User: The target is a DUF4168 domain-containing protein from Zobellella.

Target sequence: MMKKTLTASALLSALLLATAPVHAQSDAQTPPPAAQQPAANIDDAQLEKFAAALDDIAKIQEDAMARLSQVEDQQKAQAIQQEANENMVDAVNDSGLSVEDYNLIANQLQTNPELQERLQALR

Starting minibinder: SAEELYKEAVRLFKKYLAAPPSEKIGILSEFQRVGKELVELDPSYKVAYLRMNFAMQANIIEDLRKIAN

Modelled complex:
């Protein structure tokens, strides 16, 4: 009896980390931070893609949060989360980044002022 | 238990509110891990979890956009 129902989009935590789907099929959904790629491996092209994805993700997040504040029904709340997550995955992929690379860059930006300055120089 | 997980999720949410920006992404990650476990154990917490999670994410996105600007 197969007890799994896998969806590939279940792994995305856009923005570092939009919620994983409630119905995660493996307990290994704690993705390790991709600390194996130091900031020196993040080039300017990836930073430009990150900035573009971040703008789109911010719009998706704002819309989702506004919609979520108006619902009391758990199924509707989950549908909003799932739609936002799918849209965020699409935004990251459309920018040319993998979700893993997006998450790496966002995580490193919190602790790396040189990476922050590089990103600002590209804008 | 679900109640214990919920109390931990609320603690992390409050910790997030008091944290400097450089620590917020890490606290959010821990909150999401606890919240996923909570909602899997007791789905009645889903709305509360999602509202907290989205509010925390919105704040981090704003901080990252300020960096990118």
């Amino acid at each position: 009896m197969m007890k799994k129902t896998l969806t590939a989009s279940a792994l995305l935590s856009a923005l570092l980390l939009a919620t994983a789907p409630v119905h995660a099929q493996s307990d290994a959904q704690t993705p390790p931070p991709a600390a194996q790629q130091p900031a020196a491996n993040i080039d300017d092209a990836q930073l430009e893609k990150f900035a573009a994805a971040l703008d789109d993700i911010a719009k998706i997040q704002e819309d989702a949060m506004a919609r979520l504040s108006q619902v009391e029904d758990q199924q509707k709340a989950q549908a909003i989360q799932q739609e936002a997550n799918e849209n965020m995955v699409d935004a990251v992929n459309d920018s040319g980044l993998s979700v893993e690379d997006y998450n790496l860059i966002a995580n490193q930006l919190q602790t790396n002022p040189e990476l922050q300055e590089r990103l600002q120089a590209l804008r | 238990s679900a109640e214990e997980l919920y109390k931990e999720a609320v603690r992390l949410f409050k910790k997030y509110l008091a944290a400097p920006p450089s620590e917020k992404i890490g606290i959010l990650s821990e909150f999401q891990r606890v919240g996923k476990e909570l909602v899997e154990l007791d789905p009645s917490y889903k709305v509360a979890y999602l509202r907290m999670n989205f509010a925390m994410q919105a704040n981090i996105i704003e901080d990252l956009r300020k960096i990118a600007n």

Expert: The structures and binding effects discussed here, however plausible, are computed rather than measured.

User: The first candidate is Ile25Met/Phe54Leu. Binder Ile25 touches target Gln110, while Phe54 lies against target Gln61, Ala64, Met65, Leu68, Gln81 and Ala84. The pair would impair recognition. True?

Expert: Not true; predicted recognition stays steady, so the start remains our reference. Met25 adds target Leu17 and Asn107, while the smaller leucine gives up target Gln81 and Ala84. Gains and losses may cancel.

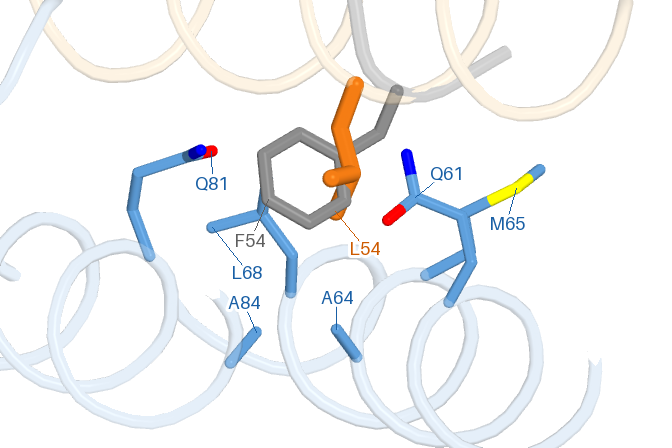
Phe54Leu, with the old side chain gray, the new one orange, and target residues including Gln61, Met65 and Leu68 blue. These views use one predicted model apiece and draw its polar contacts as dashes; some don't hold up in repeat predictions, and the text doesn't count them.

User: Binder Ile61, in helix 3, rests on target Ile57, Ala58 and Gln61. Is the Ile61Thr variant a stronger binder than the reference?

Expert: Yes, it is predicted to be stronger and becomes the reference. Threonine touches target Leu54 and Ala58 and hydrogen-bonds to target Gln61, which loses its bond to the binder's Phe54 backbone. A small side chain with a hydroxyl probably suits this partly polar spot.

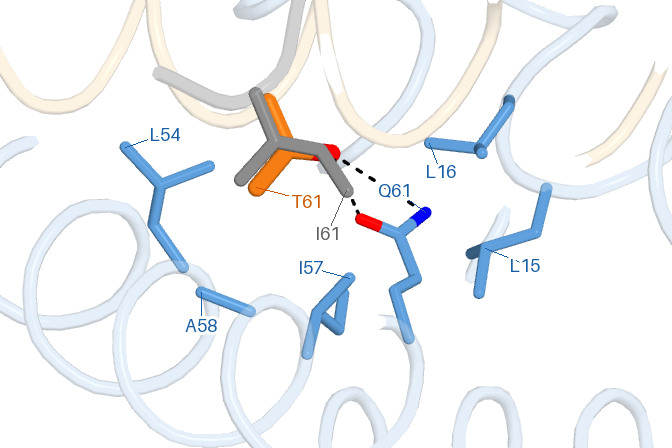
Ile61Thr beside target Leu54, Ile57, Ala58 and Gln61.

User: Binder Glu40, in helix 2, has no lasting contact with the target. Can Glu40Gly be regarded as beneficial for engagement?

Expert: No, it is computed to be inconsequential and is not kept. Glycine makes no stable contact either, so this position probably lies outside the interface.

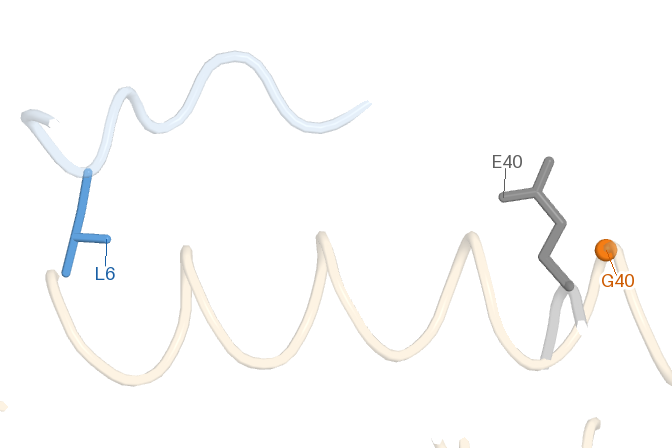
Glu40Gly, shown with target Leu6.

User: Binder Leu28 leans on target Leu17, which Ser29 only grazes. Leu28Tyr/Ser29Ile would impair recognition. True?

Expert: Not true; modelled recognition holds level, and the reference stands. Tyr28 meets target Ala14 and Leu15, and Ile29 meets target Leu11, apparently trading one nonpolar contact patch for a comparable one.

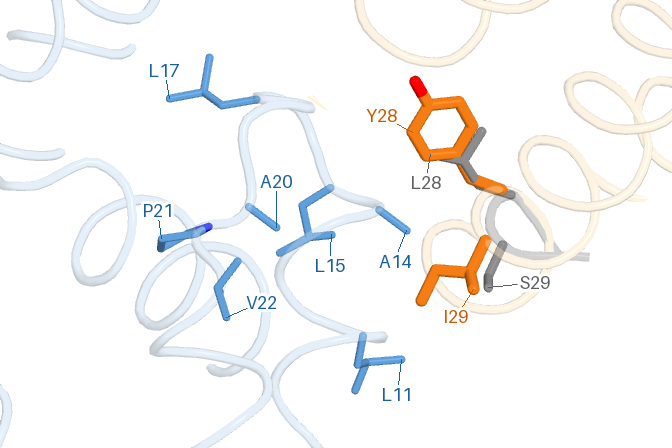
Leu28Tyr/Ser29Ile near target Leu11, Ala14, Leu15 and Leu17.

User: Ser29Val/Leu64Trp changes that serine along with binder Leu64, which sits against target Leu54, Ala106 and Leu109. Is this candidate a stronger binder?

Expert: No, it is predicted to be equivalent and is set aside. Val29 touches target Leu15, and Trp64 adds target Leu16 and Phe50. Binder Ile67 gains packing but loses its backbone hydrogen bond to target Gln120, so the extra bulk seems tolerated without net benefit.

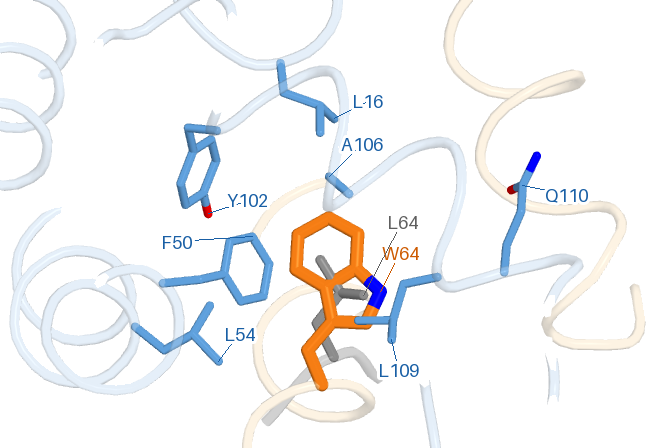
Leu64Trp among target Leu16, Phe50, Leu54, Ala106 and Leu109.

User: Binder Pro43 skims target Gln74, and Thr61 hydrogen-bonds to target Gln61. Can Pro43Ser/Thr61Ile be considered beneficial?

Expert: No, it is predicted to be detrimental. Ser43 makes a backbone hydrogen bond to target Gln74, while Ile61 resumes its original contacts. Losing the threonine's hydrogen bond is the likely cause, since isoleucine also fares worse when position 61 alone differs.

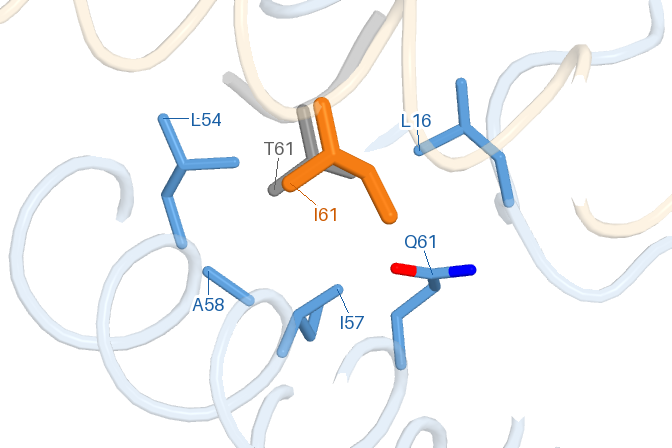
Thr61Ile beside target Ile57, Ala58 and Gln61.

User: Ile25Met/Thr61Phe replaces the same threonine and binder Ile25, now against target Asn107 and Gln110. It would impair recognition. True?

Expert: True, predicted recognition is severely impaired. No reliable bound arrangement emerges, so there are no contacts to read. Met25 appears tolerated in the first candidate, which casts suspicion on phenylalanine, a bulky residue with no hydroxyl.

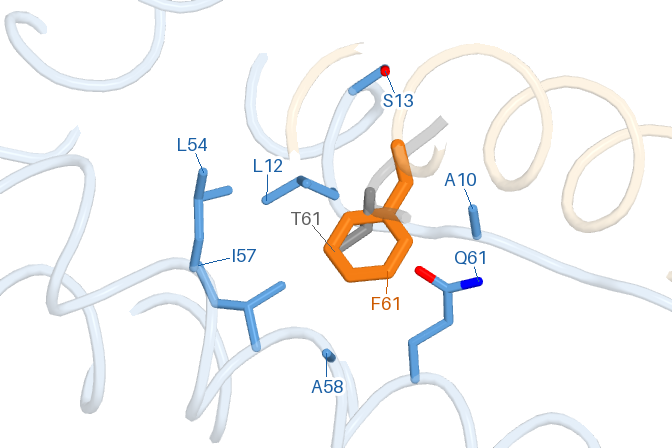
Thr61Phe with target Leu54, Ile57, Ala58 and Gln61.

User: Binder Leu50 contacts target Ala77 and Gln81. Does Leu50Ile bind more strongly than the reference?

Expert: No, computed binding is equivalent, and leucine stays. Isoleucine keeps both partners and adds target Leu68; its similar size and hydrophobicity probably make it an even exchange.

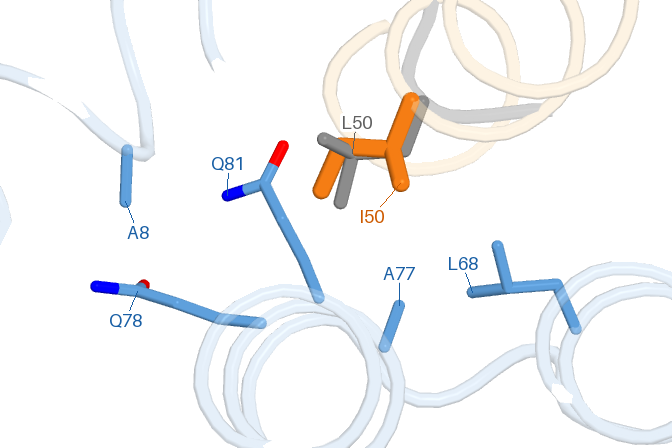
Leu50Ile near target Leu68, Ala77 and Gln81.

User: Binder Val47 rests on target Gln74, and the terminal Asn69 has a backbone hydrogen bond with target Arg123. Is Val47Ser/Asn69Trp beneficial for engagement?

Expert: No, it is modelled as detrimental. Ser47 still touches target Gln74, but Trp69 loses the hydrogen bond and only brushes target Gln120 and Arg123. The binder also shifts, and its Arg51 loses a hydrogen bond to the backbone of target Leu68. Either replacement could be responsible.

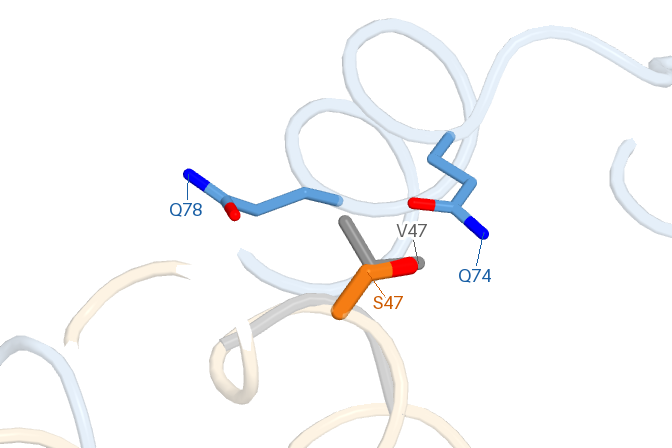
Val47Ser near target Gln74 and Gln78, with the old binder laid onto the new pose.

User: Binder Phe54 now contacts target Ala64, Leu68, Gln81 and Ala84, while binder Ala68 touches target Leu119. Phe54Leu/Ala68Tyr would impair recognition. True?

Expert: Not true; predicted recognition improves greatly, making this the reference. The binder repositions, with its new leucine against target Gln61, Ala64, Met65 and Leu68. Tyr68 spans target Ala51, Leu119 and Arg123, with a backbone hydrogen bond to that arginine. The ring plausibly covers surface that alanine cannot reach, though this candidate does not separate the two replacements.

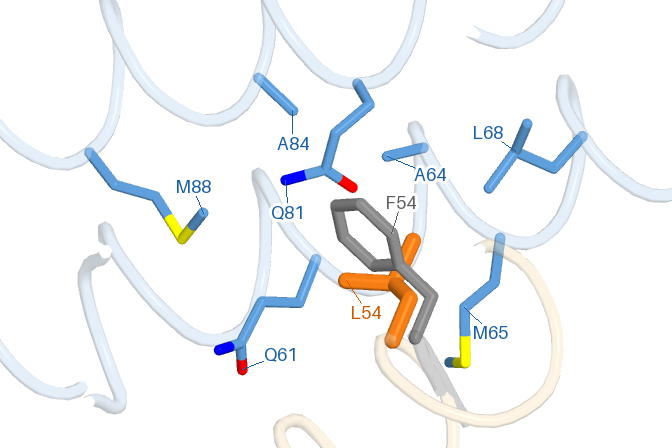
Phe54Leu among target Gln61, Ala64, Met65 and Leu68.

User: Binder Lys46 lies on target Gln74, and binder Leu64 on target Leu54, Ala106 and Leu109. Is the Lys46Ile/Leu64Ile variant a stronger binder?

Expert: Yes, it is expected to be stronger and takes over as the reference. Ile46 meets target Gln78 instead, and Ile64 adds target Phe50 to the existing partners, although binder Asn69 loses its backbone bond to target Arg123. Isoleucine's branching may fit the hydrophobic patch better, but either replacement could supply the gain.

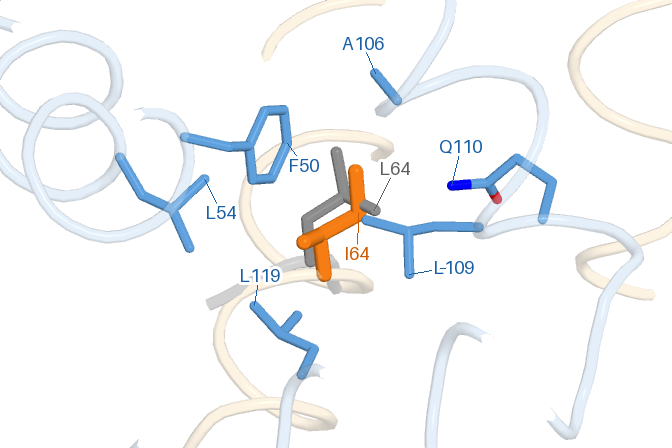
Leu64Ile among target Phe50, Leu54, Ala106 and Leu109.

User: Binder Leu54 touches target Gln61, Ala64, Met65 and Leu68; binder Thr61 touches target Ala58 and hydrogen-bonds to Gln61. Can Leu54Lys/Thr61Met be regarded as beneficial?

Expert: No, it is predicted to be highly detrimental, and the binder cannot be placed with confidence. Lysine would bring charge to a largely nonpolar surface, and methionine would remove the hydroxyl. Either or both may explain the loss.

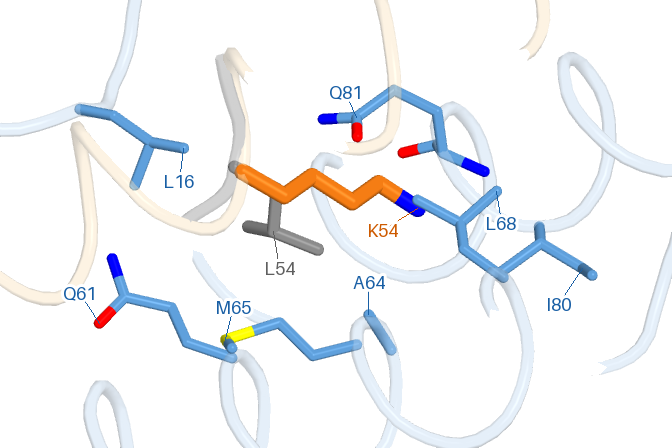
Leu54Lys near target Gln61, Met65 and Leu68, with the variant laid onto the earlier design's pose.

User: Binder Tyr68 now covers target Ala51, Leu54, Leu119 and Arg123. Tyr68Glu would impair recognition. True?

Expert: True, computed recognition is impaired. Glutamate retains target Leu119 and Arg123 but loses the other partners and the backbone hydrogen bond, and no salt bridge appears. Binder Ile64 also loses target Leu109. This single replacement suggests that the ring's broad packing matters.

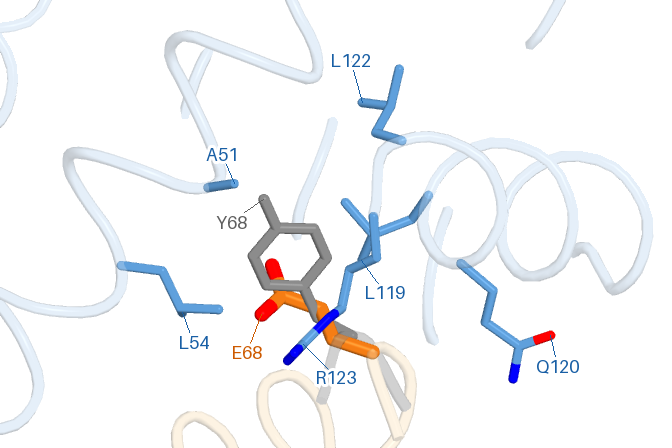
Tyr68Glu beside target Ala51, Leu54, Leu119 and Arg123.

User: Binder Leu50 now sits against target Ala77, Gln78 and Gln81. Is the Leu50Met variant a stronger binder?

Expert: No, it is predicted to be far weaker. Methionine keeps those partners and adds target Leu11, while binder Gln57 loses target Leu16. These contacts do not explain so large a drop.

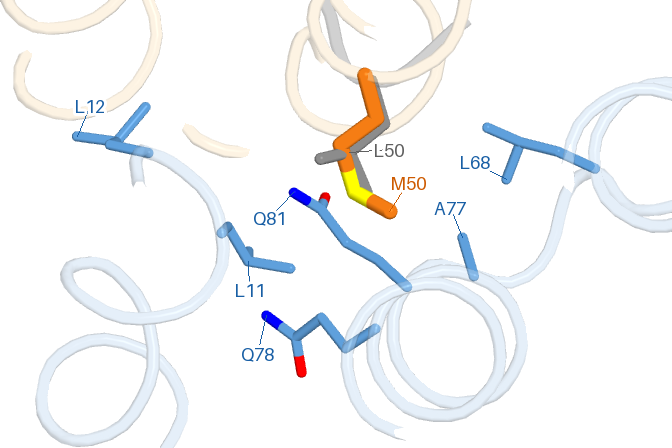
Leu50Met near target Leu11, Ala77, Gln78 and Gln81.

User: Binder Ile46 rests on target Gln78. Can Ile46Thr be counted as beneficial?

Expert: No, its predicted effect is inconsequential, so isoleucine stays. Threonine touches target Gln74 and Gln78, and these polar neighbours seem to accept either side chain.

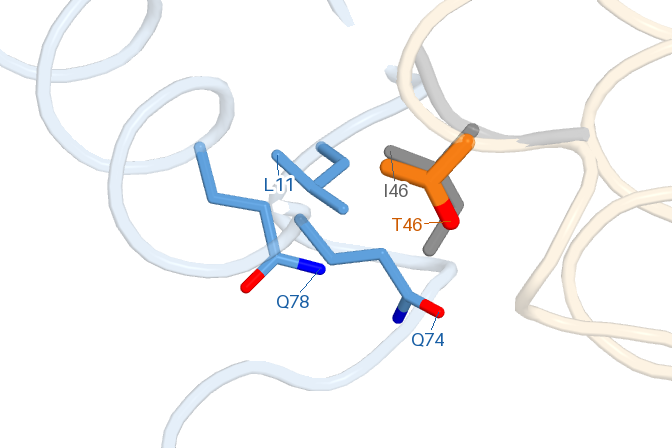
Ile46Thr beside target Gln74 and Gln78.

User: Tyr68Asn removes the binder's ring from target Ala51, Leu54, Leu119 and Arg123. It would impair recognition. True?

Expert: True, recognition is expected to suffer. Asparagine only grazes target Leu119 and Arg123, and binder Ile64 again loses target Leu109. Like glutamate, it is probably too small and polar to stand in for tyrosine.

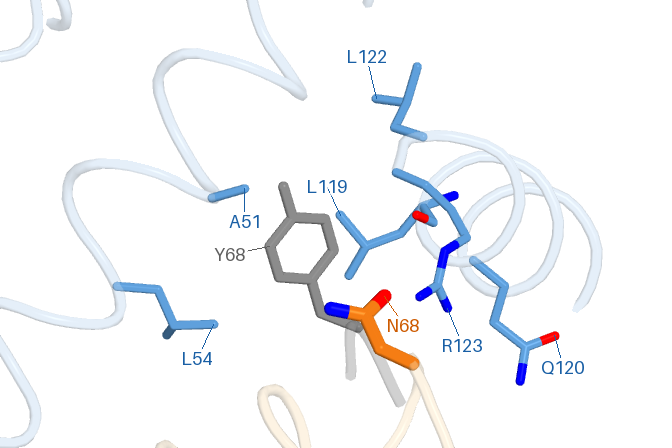
Tyr68Asn with target Ala51, Leu54, Leu119 and Arg123.

User: Which candidate is best overall?

Expert: The one carrying Lys46Ile/Phe54Leu/Ile61Thr/Leu64Ile/Ala68Tyr, which is predicted to bind far better than the start and has a confidently modelled interface.

Its sequence: SAEELYKEAVRLFKKYLAAPPSEKIGILSEFQRVGKELVELDPSYIVAYLRMNLAMQANITEDIRKIYN

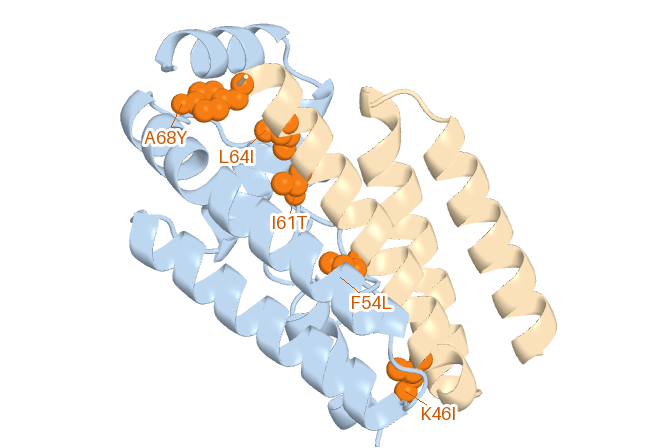
The whole final complex, with the target pale blue, the binder pale orange, and side chains that differ from the start as orange spheres.

User: What does this target want from a binder?

Expert: The predictions favor an interface carried mainly by binder helix 3. The clearest preferences are a small hydrogen-bonding threonine at 61, facing target Gln61, and an aromatic tyrosine at 68, spanning target Ala51, Leu54, Leu119 and Arg123.

They also favor branched nonpolar side chains along that helix: leucine or isoleucine at 50, leucine at 54 and isoleucine at 64, though support for the last two comes only from paired replacements. Binder Arg51 and Arg65 form modelled salt bridges with target Glu72 and Asp55, respectively, but neither is varied. Binder positions 28, 29, 40 and 46 appear more forgiving.

The predictions argue against larger nonpolar residues at 61, glutamate or asparagine at 68, and methionine at 50. Less certainly, they also discourage lysine at 54 and the combination of serine at 47 with tryptophan at 69.